Reading an antibody's contacts with the bacterial protein ThiS

The target is thiamine biosynthesis protein ThiS, from bacteria: MAQETSGELKLTVNGEMRRIAAGATIADLVESLGLNPQKVAVEHNAEIAPRSTLADVALADGDVLEIVHFVGGG
The binder is an antibody Fv with a heavy and a light chain, each numbered sequentially from its own first residue: VH: QVQLQQPGAELVKPGASVKLSCKASGYTFTDSNMHWVKQRPGHGLEWIGEIDPEDGETNYNEKIQKKATLTADKSSSTAFMQLSSLTSEDSAVYYCARVDLTLITLVWGAGTTVTVSS VL: DILLTQSPAILSVSPGERVSFSCRASQSVHAFLHWYQQRTNGSPRLLIKYTTESMSGIPSRFSGSGSGTDFTLSINSVESEDIANYYCQQIYSSTHTFGSGTKLEIK
Both the structures and the effect of each sequence change are computed with a structure prediction model; nothing here is measured in the laboratory.

Begin with heavy Leu101, in the third CDR loop of the heavy chain. The model does not place the starting binder on the target with any confidence, so no contact can be assigned to this leucine. The edit is heavy L101D, which swaps a greasy side chain for a negatively charged one. Is predicted binding to the target diminished in the L101D variant? Yes, it is predicted to be diminished. The new aspartate has no reliable contact either, so the contacts cannot explain the result. The parent sequence keeps Leu101.

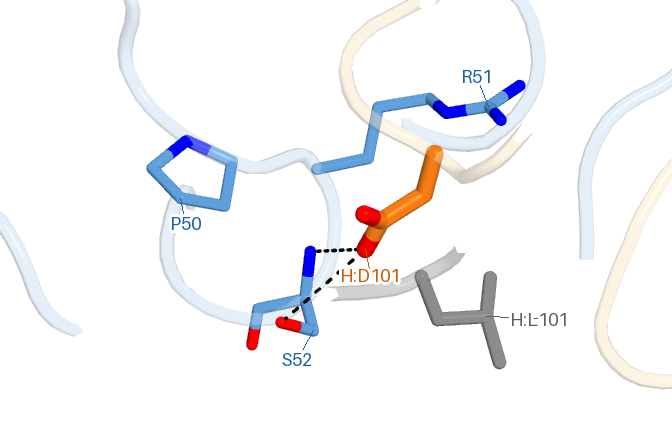
Close-up of heavy L101D near target residues Pro50, Arg51 and Ser52, with the old side chain in gray, the new one in orange and the target's residues in blue. Each close-up shows one of several predicted models, with close polar atoms joined by dashes; the text follows the consensus of the predictions, so the two can differ.

Next comes heavy Asp55, in the second heavy CDR loop, again with no contact that can be trusted. The edit is heavy D55N, which removes the negative charge but keeps a polar side chain of similar size. Suppose D55N were present. Would this binder be expected to become a poorer binder of the target? No, a better one is predicted. Asn55 now sits lightly against the target's Gly72. So slight a contact does not account for the gain, and the cause stays open. The edit is carried forward in a new parent sequence.

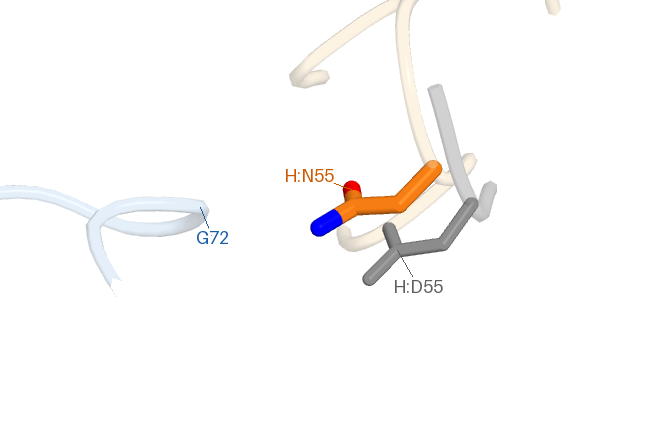
Close-up of heavy D55N near target residue Gly72.

Now that contacts can be read, look at heavy Thr102, in the third heavy CDR loop. It rests against the target's Arg51. The edit is heavy T102D. After T102D, how well is this binder expected to bind? Probably better than before. Asp102 stays against Arg51 and adds a salt bridge to it, while neighboring heavy Leu103 gives up its contact with the target's Phe70. The likely reason is simple charge pairing: a negative side chain suits a positive arginine. The parent sequence now carries Asp102.

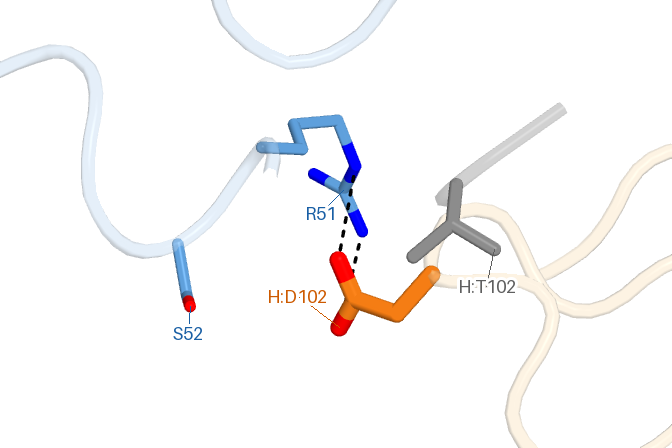
Close-up of heavy T102D near target residues Arg51 and Ser52.

The following design pairs two edits, heavy L101R + light Y92F. Heavy Leu101 lies against the target's Arg51. Light Tyr92, in the third light CDR loop, hydrogen-bonds to the target's Glu66 and rests on Val68. The tyrosine-to-phenylalanine edit removes only a hydroxyl group. Will L101R + Y92F let the binder engage the target more strongly, by prediction? No, far less strongly. The model loses its confident placement, so neither new residue has a contact to report. Perhaps the binder misses the greasy side chain at 101, the hydroxyl at 92, or both; the pair cannot be separated. The parent sequence is unchanged.

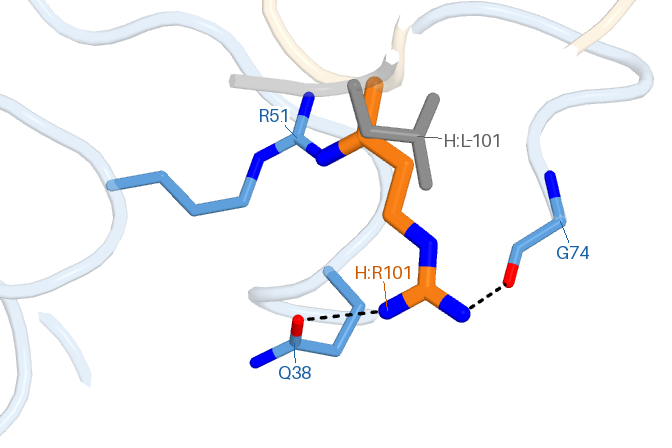
Close-up of heavy L101R near target residues Gln38, Arg51 and Gly74.

Another pair is heavy N33D + heavy L101D. Asn33, in the first heavy CDR loop, hydrogen-bonds to the target's Lys39, and Leu101 still lies against Arg51. Is predicted binding diminished in the N33D + L101D variant? Yes, and by a large margin. Once more there is no trustworthy placement, and so no new contacts. L101D also does poorly by itself in the starting sequence, which makes position 101 a reasonable suspect, though this design does not isolate it. The parent sequence keeps Asn33 and Leu101.

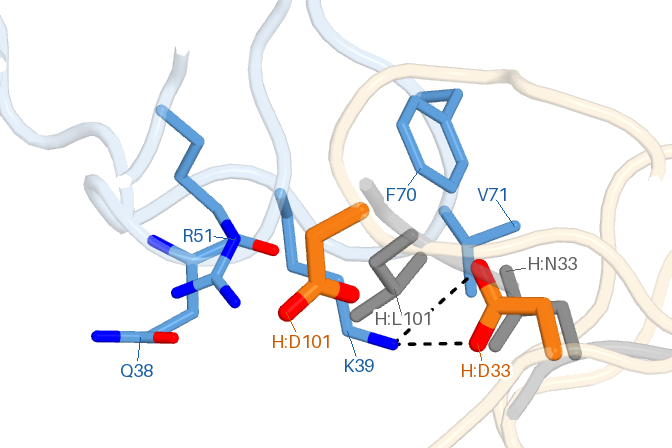
Close-up of heavy N33D + heavy L101D near target residues Gln38, Lys39, Arg51, Phe70 and Val71.

Three edits arrive together next: heavy I104L + heavy T105P + light A31S. Heavy Ile104 and Thr105 have no lasting contact with the target. Light Ala31, in the first light CDR loop, hydrogen-bonds through its backbone to the target's Glu43 and rests against Ile48. Suppose all three edits were present. Would this binder be expected to become a poorer one? No, a better one. Leu104 and Pro105 still make no lasting contact. Ser31 keeps the backbone hydrogen bond and adds another to Glu43 from its side chain, though it gives up Ile48. A polar hydroxyl beside a charged glutamate plausibly helps, but the heavy-chain edits may contribute too. All three enter the parent sequence.

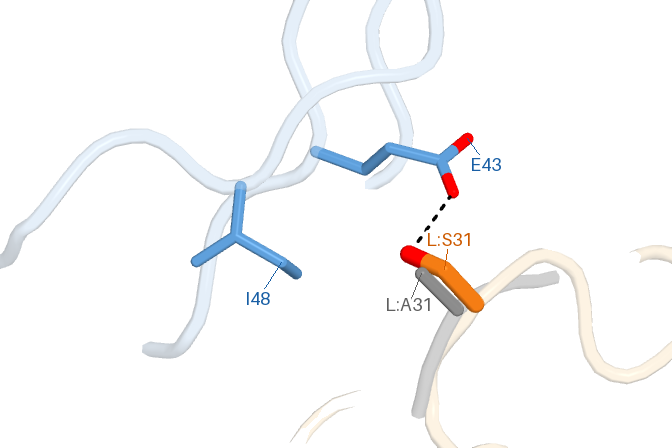
Close-up of light A31S near target residues Glu43 and Ile48.

Consider heavy N33G + heavy E57R. Asn33 now hydrogen-bonds to the target's Lys39 and to the backbone of Val71. Glu57, in the second heavy CDR loop, hydrogen-bonds to the backbone of Gly72. Both edits give up side chains that are making contacts. After N33G + E57R, how well is this binder expected to bind? Probably better than before. The binder shifts on the target. Gly33 forms a backbone-to-backbone hydrogen bond with Gly73, Arg57 has only a light contact with Val71, and heavy Glu50 gains a hydrogen bond to the backbone of Val71. Glycine's small size may let the two chains come closer here, but the two edits are not tested apart. Both are carried forward.

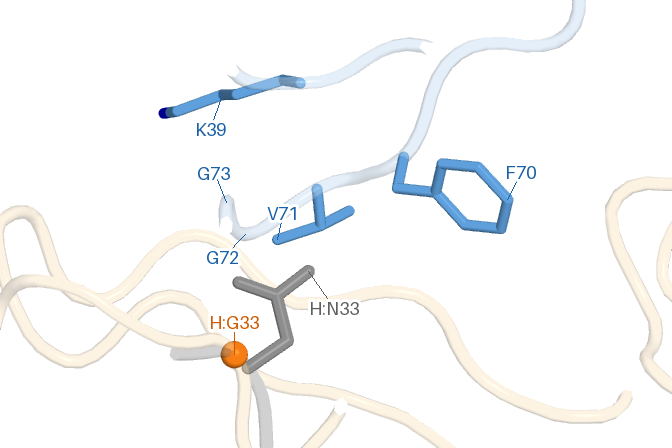
Close-up of heavy N33G near target residues Lys39, Phe70, Val71, Gly72 and Gly73.

Heavy Asp31, in the first heavy CDR loop, shares a backbone-to-backbone hydrogen bond with the target's Gly74. The edit is heavy D31K, which reverses the charge of the side chain. Will D31K let the binder engage the target more strongly, by prediction? No, about as strongly. Lys31 loses that hydrogen bond and only grazes Gly73 and Gly74. Since the old contact comes from the backbone, the charge of the side chain may matter little here. With no predicted gain, the parent sequence keeps Asp31.

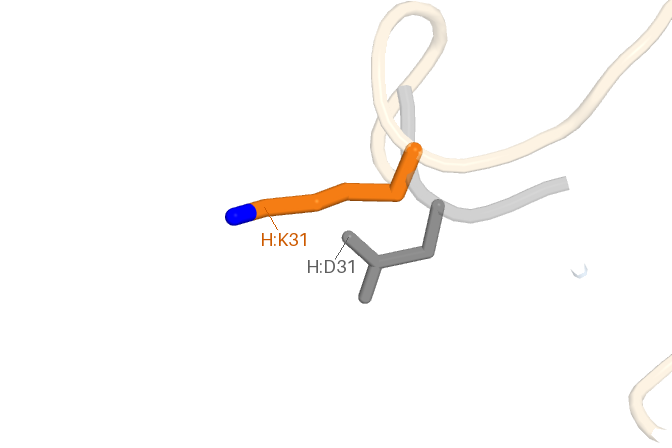
Close-up of heavy D31K, where no target residue is close enough to be drawn.

Three aromatic side chains come in together with heavy D102F + light Y50W + light H96Y. The side chain of heavy Asp102 now hydrogen-bonds to the backbone of the target's Arg51 and Ser52, and it rests on Arg51. Light Tyr50, in the second light CDR loop, lies on Ala41 and Ile48, while light His96, in the third, lies on Phe70. Is predicted binding diminished in this variant? Yes, strongly diminished. Phe102 sits against Pro50 and Arg51 without the hydrogen bonds, Trp50 keeps both of its neighbors, and Tyr96 only skims His69 and Phe70. Elsewhere, heavy Glu50 loses its hydrogen bond to Val71, and heavy Asp52 and light Ile91 lose contacts with Val71 and Phe70. Phenylalanine cannot replace aspartate's polar contacts, which may be part of the trouble, but the design does not single out one edit. The parent sequence stands.

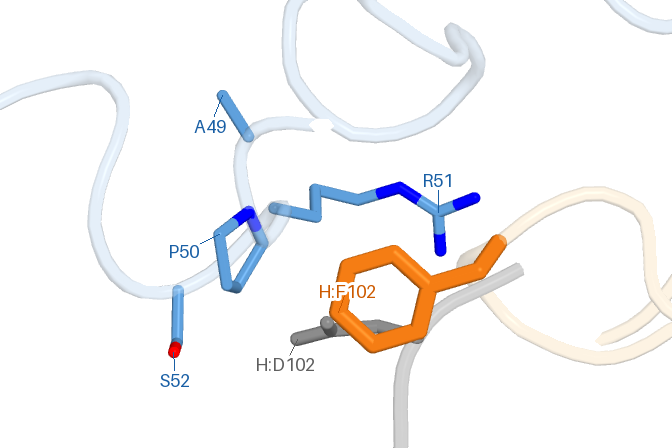
Close-up of heavy D102F near target residues Ala49, Pro50, Arg51 and Ser52.

Light Tyr50 can also be tested alone. It lies on the target's Ala41 and Ile48, and the edit is light Y50R. Suppose Y50R were present. Would this binder be expected to become a poorer binder? Yes, a much poorer one. Arg50 keeps Ile48 but loses Ala41, and neighboring light Phe32 loses its own contact with Ile48. A charged side chain is probably a worse partner than an aromatic ring for this greasy patch. Tyr50 stays in the parent sequence.

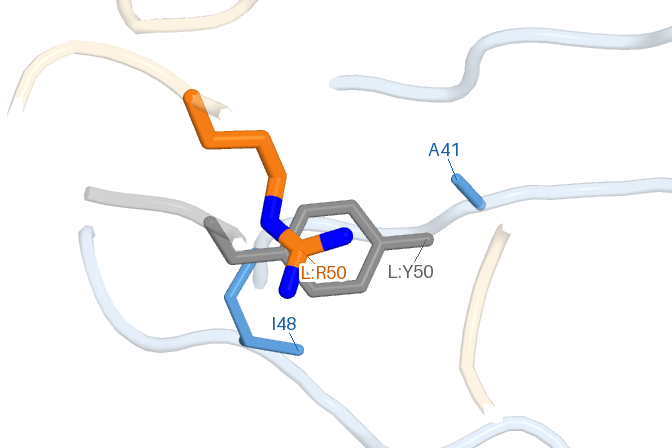
Close-up of light Y50R near target residues Ala41 and Ile48.

Another triple is heavy G33A + heavy D102N + light S31K. Gly33 holds its backbone hydrogen bond with the target's Gly73, Asp102 its hydrogen bonds to the backbone of Arg51 and Ser52, and light Ser31 its two hydrogen bonds to Glu43. After these edits, how well is this binder expected to bind? Probably far less well than before. Lys31 actually gains contacts: it keeps the backbone hydrogen bond to Glu43, forms a salt bridge with Glu47, hydrogen-bonds to the backbone of Ala46 and rests on Ala46 and Ile48. But Ala33 only brushes Gly72 and Gly73, Asn102 keeps just its contact with Arg51, and heavy Glu50 loses its hydrogen bond to Val71. The heavy-chain losses may outweigh the light-chain gains, though the edits are not separated. The parent sequence is unchanged.

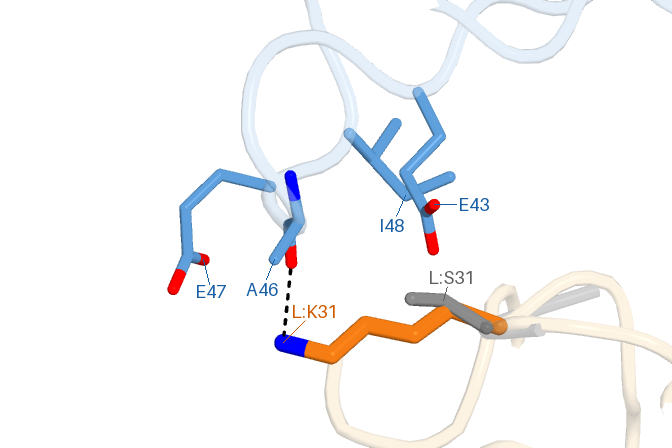
Close-up of light S31K near target residues Glu43, Ala46, Glu47 and Ile48.

Now take heavy D31N + heavy G33H + light F32L. Heavy Asp31 and Gly33 hold backbone hydrogen bonds with the target's Gly74 and Gly73. Light Phe32, in the first light CDR loop, touches Ala41, Glu43, Ile48, Glu66 and Val68. Will these edits let the binder engage the target more strongly, by prediction? No, far less strongly. The confident placement disappears, leaving no new contacts to read. Leucine is smaller than phenylalanine and has no ring, so it may cover less of that patch, but histidine in place of glycine could be just as much to blame. None of the three is kept.

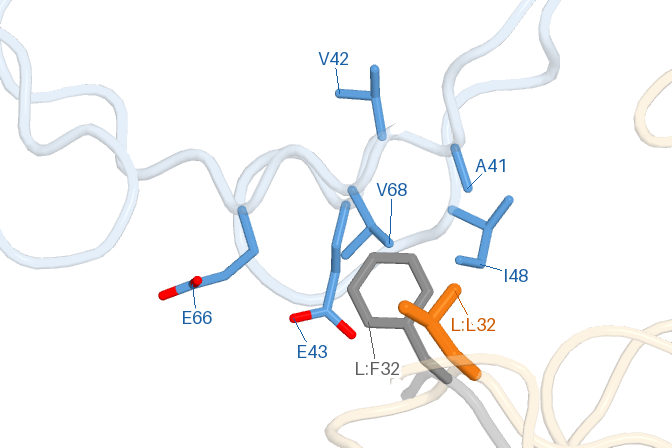
Close-up of light F32L near target residues Ala41, Val42, Glu43, Ile48, Glu66 and Val68.

Position 33 returns in heavy G33D + light T51V + light H96L. Gly33 has its backbone hydrogen bond with the target's Gly73, light Thr51 has no lasting contact, and light His96 lies on Phe70. Is predicted binding diminished in this variant? No, it is essentially undiminished. The side chain of Asp33 hydrogen-bonds to the backbone of Gly72, Val51 remains without a contact, and Leu96 still covers Phe70. Heavy His35 and Glu50 gain contact with Phe70, while heavy Asp52 loses a salt bridge with Lys39 and light Tyr92 loses Val68. Gains and losses may simply offset each other. Without a predicted improvement, the parent sequence stays.

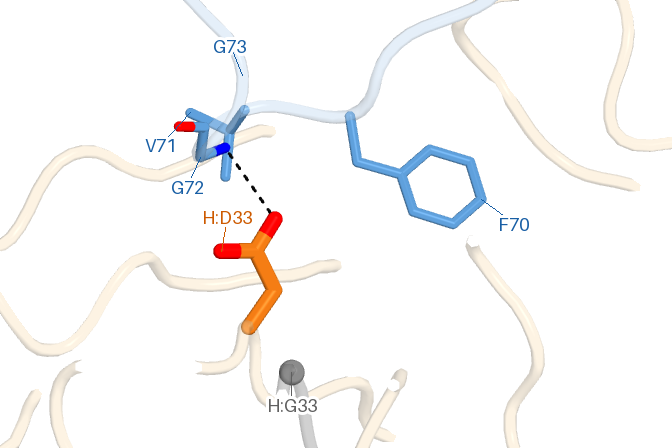
Close-up of heavy G33D near target residues Phe70, Val71, Gly72 and Gly73.

Light Ile91, in the third light CDR loop, rests on the target's Phe70. The edit is light I91Y, which puts an aromatic ring beside another. Suppose I91Y were present. Would this binder be expected to become a poorer binder? Yes, a much poorer one. Tyr91 still rests on Phe70, but heavy Glu50 loses its hydrogen bond to the backbone of Val71. The larger tyrosine may crowd the interface and disturb its surroundings. Ile91 remains in the parent sequence.

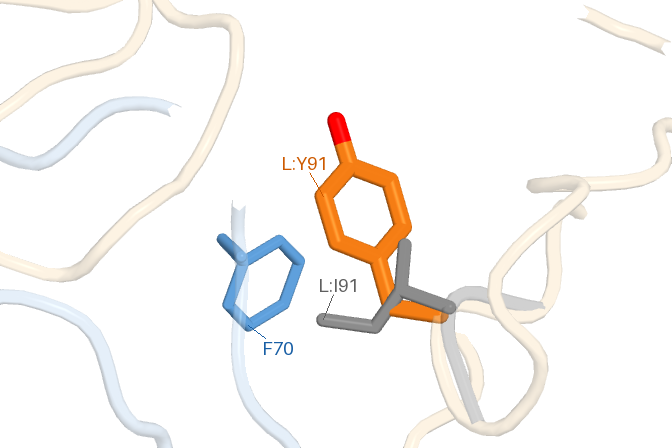
Close-up of light I91Y near target residue Phe70.

Three polar edits follow: heavy S32D + heavy N55R + light H30N. Heavy Ser32 lightly meets the target's Gly73 and Gly74, heavy Asn55 lightly meets Lys39, and light His30 rests on Glu66. After these edits, how well is this binder expected to bind? Probably far less well than before. Asp32 has no lasting contact and Arg55 comes close to Lys39, while Asn30 hydrogen-bonds to Glu43 and rests on Glu43 and Glu66. Two positive charges near each other, Arg55 and Lys39, are a plausible cost, but the combined result does not prove it. The parent sequence is unchanged.

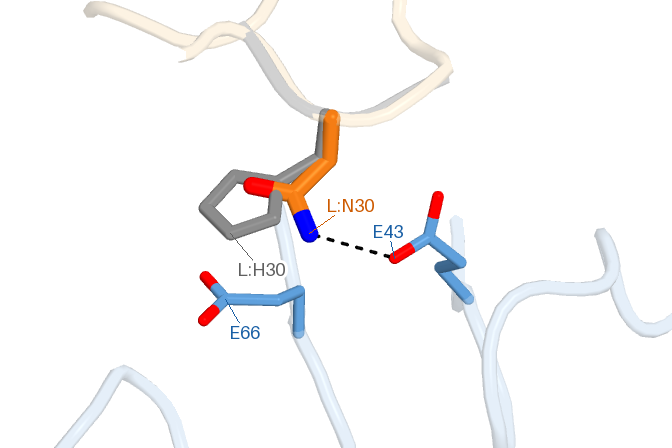
Close-up of light H30N near target residues Glu43 and Glu66.

Light Tyr92 is now edited alone. It hydrogen-bonds to the target's Glu66 and rests on Val68. The edit is light Y92N. Will Y92N let the binder engage the target more strongly, by prediction? No, less strongly. Asn92 grazes Val68 and no longer bonds to Glu66. The smaller side chain, with no ring, probably cannot do both of tyrosine's jobs. Tyr92 stays.

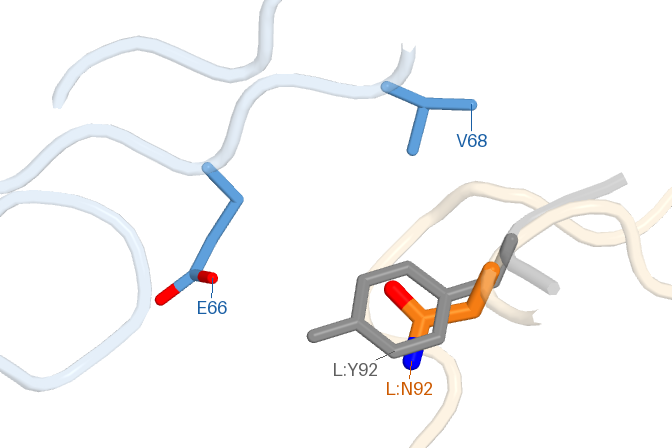
Close-up of light Y92N near target residues Glu66 and Val68.

Finally, consider heavy D31N + heavy S32R + light F32N. Heavy Asp31 has its backbone hydrogen bond with the target's Gly74, heavy Ser32 its light contact with Gly73 and Gly74, and light Phe32 its broad contact with Ala41, Glu43, Ile48, Glu66 and Val68. Is predicted binding diminished in this variant? Yes, strongly diminished. No confident placement survives, so the new residues have no contacts to describe. Small, polar asparagine is likely a poor stand-in for phenylalanine on this patch, but the heavy-chain edits share the uncertainty. The parent sequence stands.

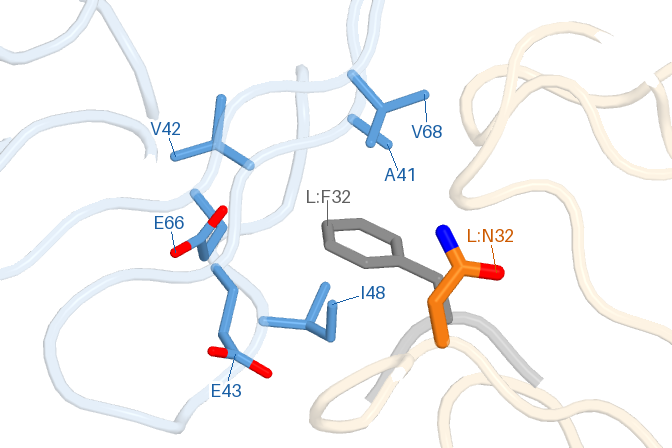
Close-up of light F32N, laid onto the earlier design's pose, near target residues Ala41, Val42, Glu43, Ile48, Glu66 and Val68.

The overall best is therefore the parent sequence that has stood since N33G + E57R. It also carries D55N, T102D, I104L, T105P and light A31S, and it is predicted to bind far better than the starting sequence: VH: QVQLQQPGAELVKPGASVKLSCKASGYTFTDSGMHWVKQRPGHGLEWIGEIDPENGRTNYNEKIQKKATLTADKSSSTAFMQLSSLTSEDSAVYYCARVDLDLLPLVWGAGTTVTVSS VL: DILLTQSPAILSVSPGERVSFSCRASQSVHSFLHWYQQRTNGSPRLLIKYTTESMSGIPSRFSGSGSGTDFTLSINSVESEDIANYYCQQIYSSTHTFGSGTKLEIK

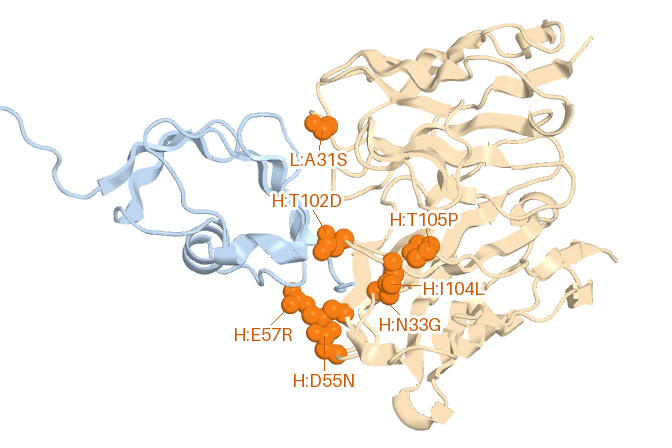
The whole final complex, with the target in pale blue, the binder in pale orange and the side chains that differ from the start as orange spheres.

What does this target want from a binder? On the light chain, the predictions favor a greasy, largely aromatic surface over Ala41, Ile48, Val68 and Phe70. Tyr50 and Tyr92 have the clearest support, since replacing either one alone is predicted to hurt; Tyr92 also offers a polar group to Glu66. Ile91 suits Phe70 better than the larger tyrosine does. Phe32 looks valuable, but its replacements were tested only alongside other edits. At 96, leucine seems able to stand in for histidine, again in company. Ser31 pairs well with Glu43, though its own share of the gain is unknown.

On the heavy chain, the predictions favor a greasy residue at 101, where Leu101 ends up against Phe70 and Gly74, and a negative one at 102, beside Arg51. The target's tail, Val71 to Gly74, is met largely through hydrogen bonds involving its backbone. There Gly33 works well, but aspartate is tolerated in one combination, and position 31 accepts lysine with little predicted change. Glu50 reaches the backbone of Val71, and that bond is missing from several weaker designs, though Glu50 itself was never edited.

What should be avoided? The predictions speak against charge at heavy 101 and light 50, and against losing the tyrosine at light 92. They also suggest caution, with less certainty, about a positive charge at heavy 55 near Lys39 and about losing the aspartate at heavy 102. Whether any of these designs truly binds ThiS remains unknown until it is tested.